# Side-chain replacements in a nanobody designed against a *Pilibacter termitis* nucleotidyltransferase domain

The surface that the binder covers combines acidic loops and strands with helices that carry hydrophobic and charged side chains. It belongs to the polymerase beta nucleotidyltransferase domain-containing protein of *Pilibacter termitis*, and the binder is a nanobody (VHH) of 118 residues. All structures and binding outcomes described here are computed, not measured.

Target sequence: MVYTIEEIKEKVRPIAEKYEVPKIYIFGSYAKGQADSESDVDILYQKKGSKVIGFVKYEFQEELEKTLGLETDIITLESLNHEKNREHLPLFIGRVEHDKVLIYEK

Starting binder: QVQLVETGGGLVQPGGSLKLSCAASGSPVSKYAMGWYRQAPGKQRELVATMFKDGGTYSEDSVKGRFTISRDNAKNTVYLQMNSLKPEDTAVYYCNAYRFRAGGEDYWGQGTQVTVSS

Predicted complex (target, then binder):
């Protein structure tokens, strides 16, 4: 089964509210409309202003995975702007910025 | 925990070819952005080629058309086919596996030496 973006929005919304996450995007195959039954869901979120602090990120990821029934990669908006990450994978980070789709905003 | 082991480096004459292998264990390579990097003596490590999770690829201009990254999911291995090698390609080549997850996942191999010399 492959989710639509609207289905992902509905499943993610209560988790975003619980953890008080200000903004959530998807990227990768789901955002590009190229997902298949084996695809991960790739999540980009704003950490600043959220309850996703320190080890809570593991609970956040696990809850997303349980709700979606799919593996979920998570990255923060803050880490995309970190110069070290951009130096290691500049094209990858650029693809994330280009492909991202907003799915939740407080 | 992912472990990456590069093989296939060696000494080759200019114009020659080598195929590097990066064997992964601990997780499927298909879950990662897989990259080849190289570091020549006295220089910063630089990206050579990337294979994204979706199968898309990128190669730096200095190697475009000469180097090809590929992936064999059944063998859990990523390759770098290097053709028309030049002395400037002499470096230690590293395999990298990168994945966005809680806690971050950024794994590096120990590298394999490639020397292009007559």
């Amino acid at each position: 089964m492959v989710y639509t973006i609207e289905e992902i929005k509905e499943k993610v919304r209560p988790i975003a509210e619980k953890y008080e996450v200000p903004k959530i995007y998807i990227f990768g195959s789901y955002a590009k409309g190229q997902a298949d039954s084996e695809s991960d869901v790739d999540i980009l979120y704003q950490k600043k202003g959220s309850k996703v602090i320190g080890f809570v990120k593991y609970e956040f990821q696990e809850e997303l995975e349980k709700t979606l029934g799919l593996e979920t990669d998570i990255i923060t908006l803050e880490s995309l702007n970190h110069e070290k990450n951009r130096e290691h994978l500049p094209l990858f980070i650029g693809r994330v910025e280009h492909d991202k789709v907003l799915i939740y905003e407080k | 925990q992912v472990q990456l082991v590069e093989t296939g480096g060696g000494l080759v004459q200019p114009g020659g070819s080598l195929k590097l292998s990066c064997a992964a264990s601990g997780s499927p390579v298909s879950k990662y952005a897989m990259g080849w990097y190289r570091q020549a003596p006295g220089k910063q490590r630089e990206l050579v080629a990337t294979m994204f999770k979706d199968g898309g690829t990128y190669s730096e201009d200095s190697v475009k058309g000469r180097f090809t990254i590929s992936r064999d999911n059944a063998k859990n291995t990523v390759y770098l086919q290097m053709n028309s090698l030049k002395p400037e390609d002499t470096a230690v080549y590293y395999c990298n596996a990168y994945r966005f997850r809680a806690g971050g996942e950024d794994y590096w191999g120990q590298g394999t030496q490639v020397t292009v010399s007559s």

Numbering is sequential along each chain and follows no antibody scheme. Residues belong to the binder unless marked as the target's. Each trial is made on, and compared with, the best design so far, called the template.

## Trial 1: Y98F

The binder with Y98F is predicted to be comparable to the template. In CDR3, Y98 rests against target L89 and F92. Removing its hydroxyl preserves both contacts and adds target H88, with no evident benefit, so the replacement is not kept.

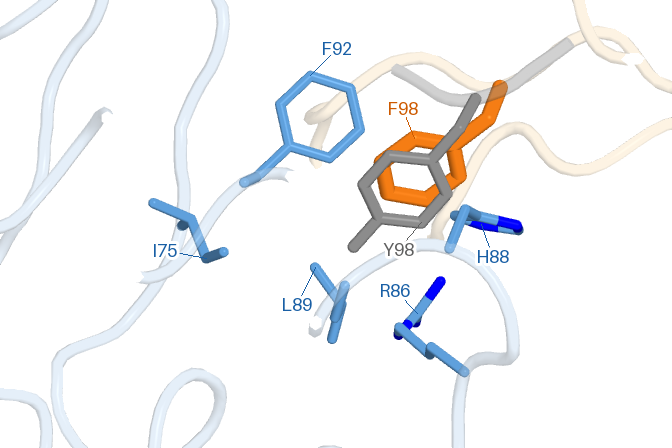
Y98F beside target H88, L89 and F92, with the old side chain in gray, the new one in orange and target residues in blue. Here and below, any dashes link polar atoms that lie close in one sampled model; a bond that most other predictions lack is treated as absent in the text.

## Trial 2: S30R+Y58G

With S30R+Y58G, the computed outcome is a large improvement. S30 in CDR1 has no persistent partner, whereas R30 lies against target E38, in an acidic loop that should suit a positive charge. In CDR2, Y58G gives up most of the contact with target L91. Elsewhere, framework L47 meets target P90 and D54 meets target S29, while Y98 leaves target F92 and R101 loses a hydrogen bond to the target T72 backbone. Neither replacement can be credited alone, and both enter the template.

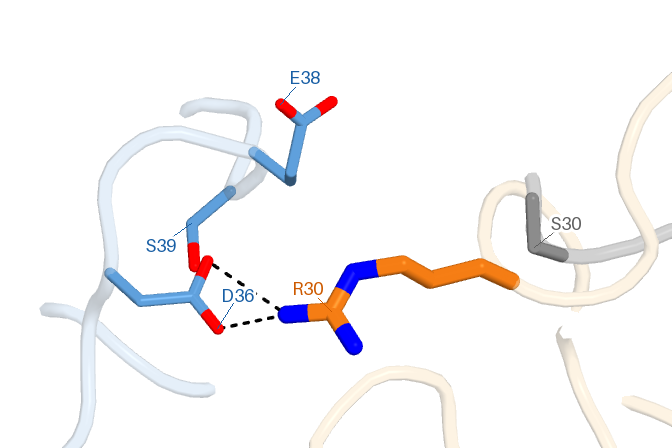
S30R beside target D36, E38 and S39.

## Trial 3: D54E+G56S

The D54E+G56S variant is about level with the template in predicted binding. In CDR2, E54 retains the salt bridge to target R95 and adds one to target K32, though it remains near the like charge of target D99. S56 and the T57 backbone form hydrogen bonds to target R95, while T50 loses target L91. The added polar contacts bring no net gain, and the template stands.

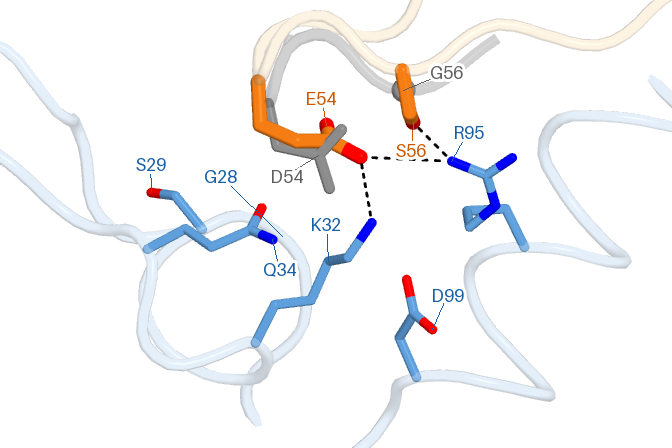
D54E+G56S beside target S29, K32, R95 and D99.

## Trial 4: Y98F

On the present template, Y98F is predicted to improve binding. Y98 now contacts only target L89, and phenylalanine recovers target F92, plausibly because the less polar ring settles better on this hydrophobic patch. R101 regains its hydrogen bond to target T72, and D54 loses target S29. The contrast with trial 1 suggests that a replacement's value depends on the rest of the binder. Y98F is carried forward.

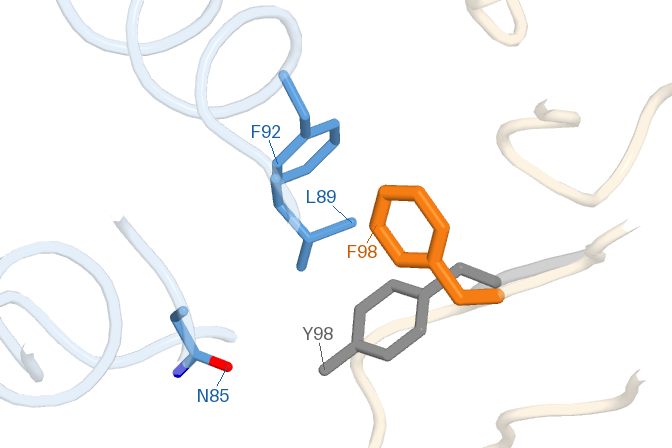
Y98F beside target N85, L89 and F92.

## Trial 5: A102N

A102N greatly weakens modelled binding. The CDR3 alanine nestles against K57, Y58 and Q61 of a target helix. Asparagine keeps the backbone hydrogen bond to target Q61 but loses this packing, probably being too large and polar for the site. F100 also loses target L89, and R101 loses target Q61 and T72. K31 gains a salt bridge to target D40, but the variant is dropped.

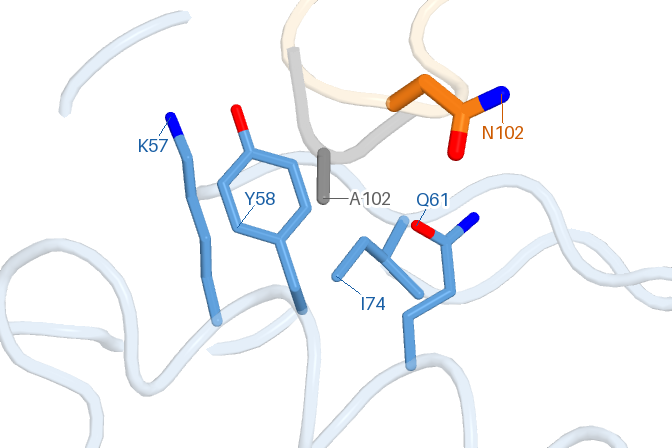
A102N beside target K57, Y58, Q61 and I74.

## Trial 6: F100L

F100L is expected to leave the binder holding the target much less tightly. F100 in CDR3 lies against target I75, L89 and F92 and makes a backbone-to-backbone hydrogen bond with target I74. Leucine retains only target I75 and F92. A102 picks up target I74, while R101 loses target T72. The broad aromatic ring appears both to fill the site and to position the backbone, and F100 stays.

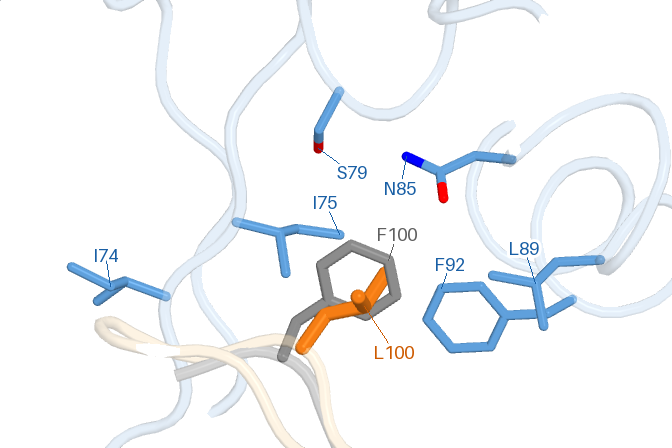
F100L beside target I74, I75, L89 and F92.

## Trial 7: A33V

The binder with A33V is a stronger predicted hit than the template. A33 in CDR1 only grazes target F92, while valine sits against its ring. The extra methyl groups probably fill a small hydrophobic gap. Although R101 loses its hydrogen bond to target T72, this variant becomes the template.

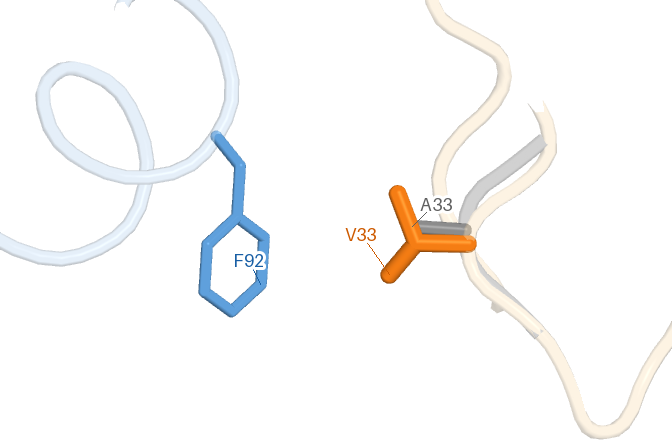
A33V beside target F92.

## Trial 8: G56Y

G56Y brings a large decline in computed binding. The CDR2 glycine scarcely reaches target R95, and tyrosine lies against it. That added contact does not explain the decline; a bulky residue may crowd the site or strain the loop. The replacement is discarded.

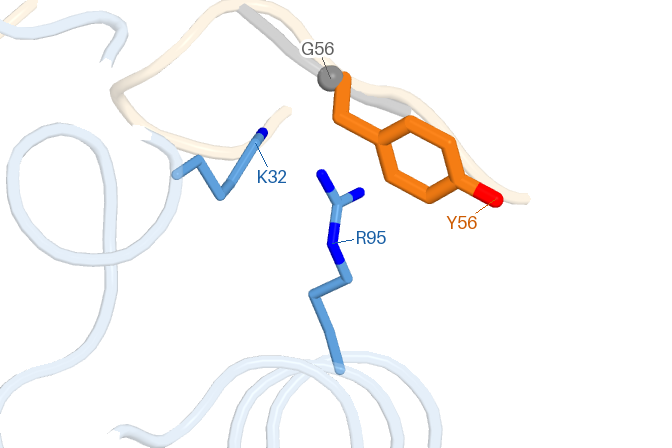
G56Y beside target K32 and R95.

## Trial 9: D54N

Set against the template, D54N is far inferior in predicted binding. D54 contacts target S29 and K32 and forms a salt bridge with target R95. Asparagine, similar in size but neutral, only brushes target S29, K32 and Q34, and R30 loses a hydrogen bond to the target E38 backbone. The negative charge seems to hold CDR2 against this basic patch, and D54 is retained.

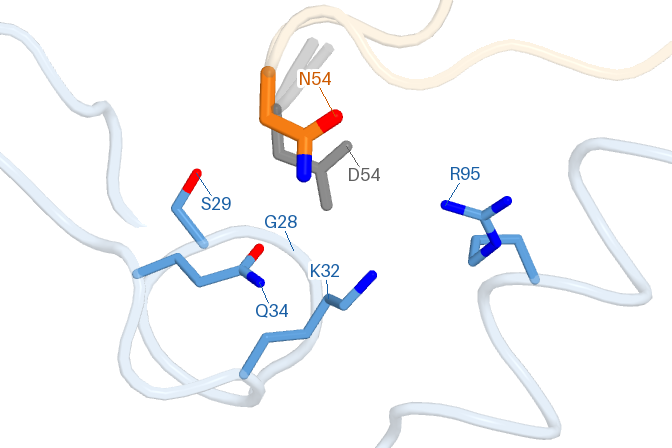
D54N beside target S29, K32, Q34 and R95.

## Trial 10: R101S+G103V

For R101S+G103V, the prediction is worse binding. R101 in CDR3 lies along target Q61 and forms salt bridges with target E65 and D73, which the short, neutral serine cannot replace. V103 rests on target Y58, which glycine hardly reaches. The lost charge pairing is a plausible cause, though the replacements are not separated. Neither is kept.

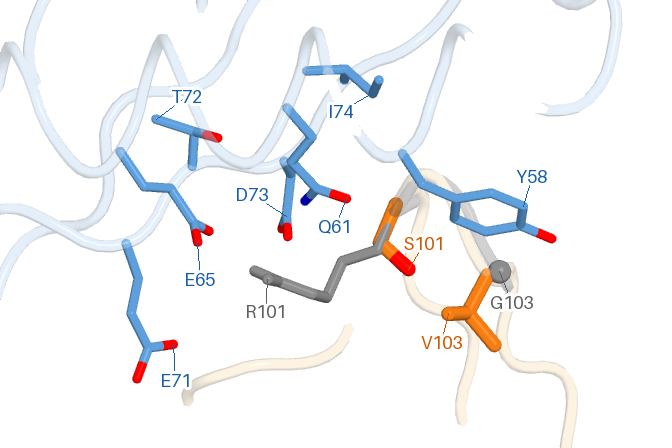
R101S+G103V beside target Y58, Q61, E65 and D73.

## Trial 11: S59D

S59D leaves modelled binding much as it is. At this CDR2 position, both side chains make only glancing contact with target L91, so the new charge has no evident partner. Neighboring E60 comes to rest on target L91, and the template is unchanged.

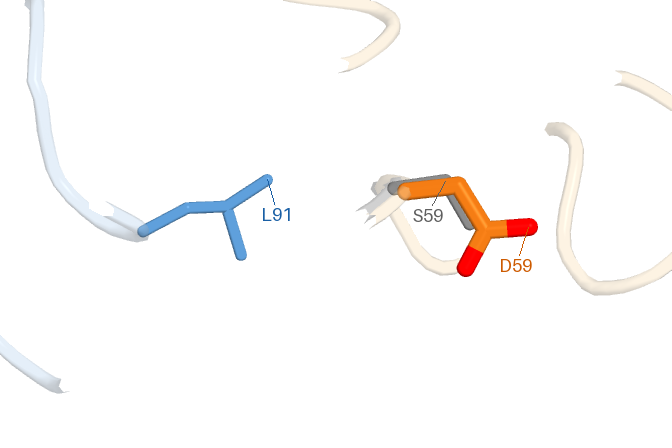
S59D beside target L91.

## Trial 12: G56R

G56R is expected to make binding much weaker. Unlike glycine, arginine lies against target R95 and forms a hydrogen bond to target Q34, and R101 regains target T72. However, R56 brings positive charge close to target K32 and R95. Repulsion may contribute, but the similar result with tyrosine points to bulk as a shared cause. G56 stays.

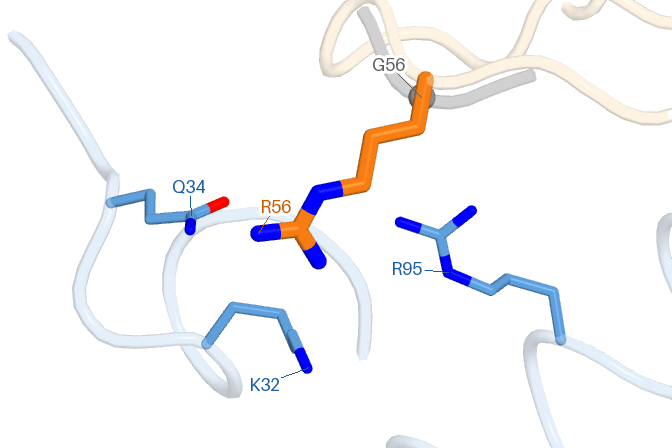
G56R beside target K32, Q34 and R95.

## Trial 13: K53S

The binder with K53S is a weaker predicted hit than the template. K53 in CDR2 forms salt bridges with target D40, D42 and D73, whereas serine makes no lasting contact. This acidic cluster appears to need a long, positive side chain, and K53 is retained.

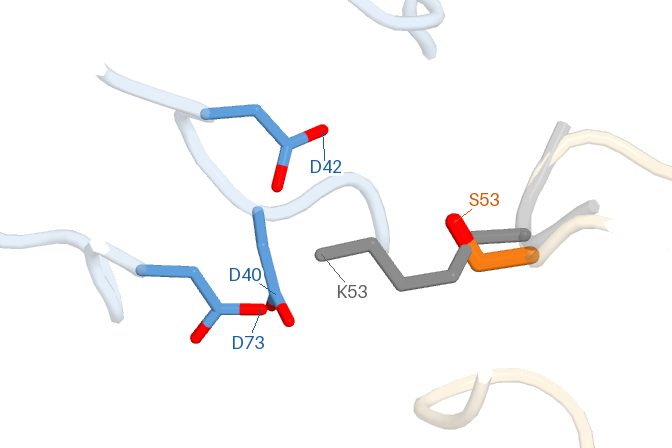
K53S beside target D40, D42 and D73.

## Trial 14: G103F

With G103F, computed binding shows essentially no change. Phenylalanine adds CDR3 packing on target Y58, and R101 regains target T72. The position evidently has room for bulk, which makes R101S the likelier cause of the decline in trial 10. The replacement is not adopted.

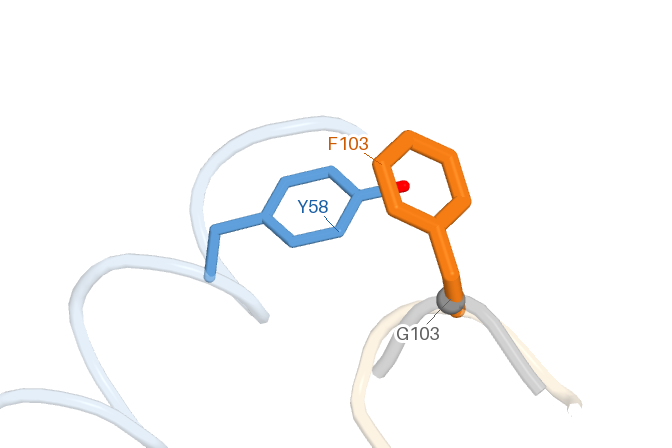
G103F beside target Y58.

## Trial 15: D54G

The D54G variant is far inferior to the template in predicted binding. Glycine loses the contacts with target S29 and K32 and the salt bridge to target R95, and R30 again loses its hydrogen bond to target E38. As with asparagine, the missing negative charge is the likely cause, and D54 stays.

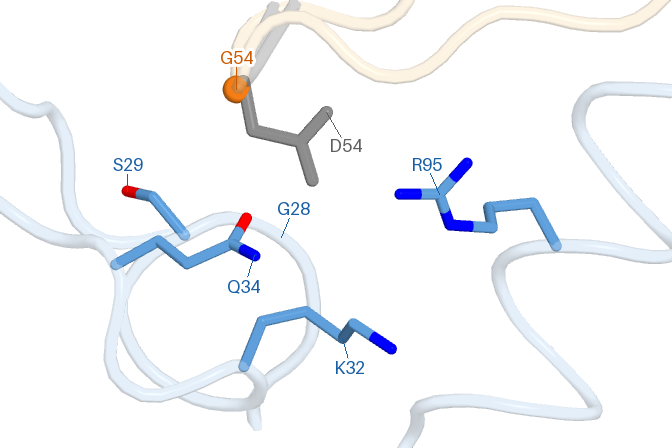
D54G beside target S29, K32 and R95.

## Trial 16: F100I+G103S

F100I+G103S is predicted to give much worse binding. Isoleucine keeps target I75 and F92 and gains target F27 and D73, but like leucine it loses target L89 and the backbone hydrogen bond to target I74. S103, like glycine, only skims target Y58. The parallel with F100L implicates position 100, although neither replacement is tested alone. The variant is dropped.

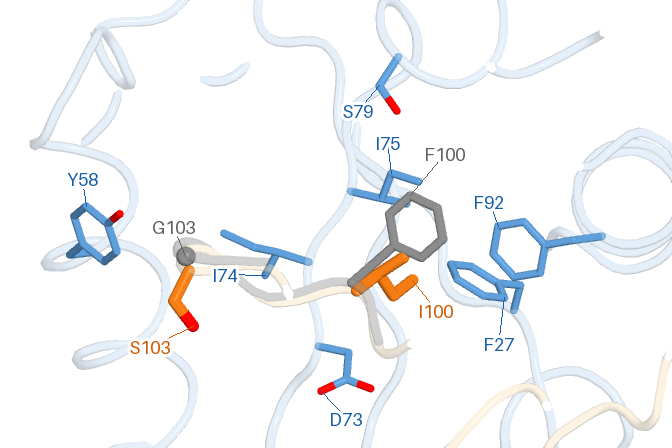
F100I+G103S beside target F27, Y58, D73, I74, I75 and F92.

## The best design

The best design carries S30R+A33V+Y58G+Y98F. Its predicted binding is far better than that of the starting binder, and its interface is modelled with confidence.

Final binder: QVQLVETGGGLVQPGGSLKLSCAASGSPVRKYVMGWYRQAPGKQRELVATMFKDGGTGSEDSVKGRFTISRDNAKNTVYLQMNSLKPEDTAVYYCNAFRFRAGGEDYWGQGTQVTVSS

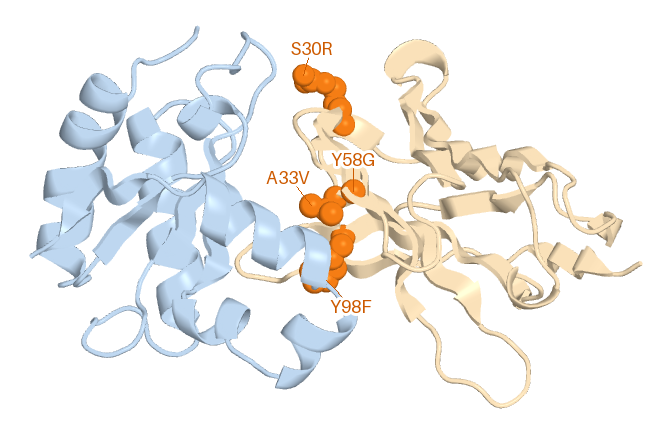
The whole final complex, with the target in pale blue, the binder in pale orange and side chains that differ from the start as orange spheres.

## What this target wants from a binder

The predictions favor close hydrophobic packing around target I75, L89, L91 and F92. Phenylalanine suits position 100, valine suits 33, and phenylalanine suits 98 once S30R+Y58G is present. F52 and framework L47 extend this packing, though neither is varied.

They also favor complementary charges. K53 and R101 pair with the acidic surface formed by target D40, D42, E65 and D73, supported by the unvaried K31 and R99. R30 reaches target D36 and E38, but its benefit is not separated from that of Y58G. Position 54 calls for an acidic side chain facing target K32 and R95.

Small residues are favored at 102, where alanine fits against the target helix, and at 56. The predictions argue against bulk at 56, asparagine at 102, leucine or probably isoleucine at 100, and loss of charge at 53, 54 or probably 101. Positions 59 and 103 appear tolerant, but the replacements tried there offer no predicted gain.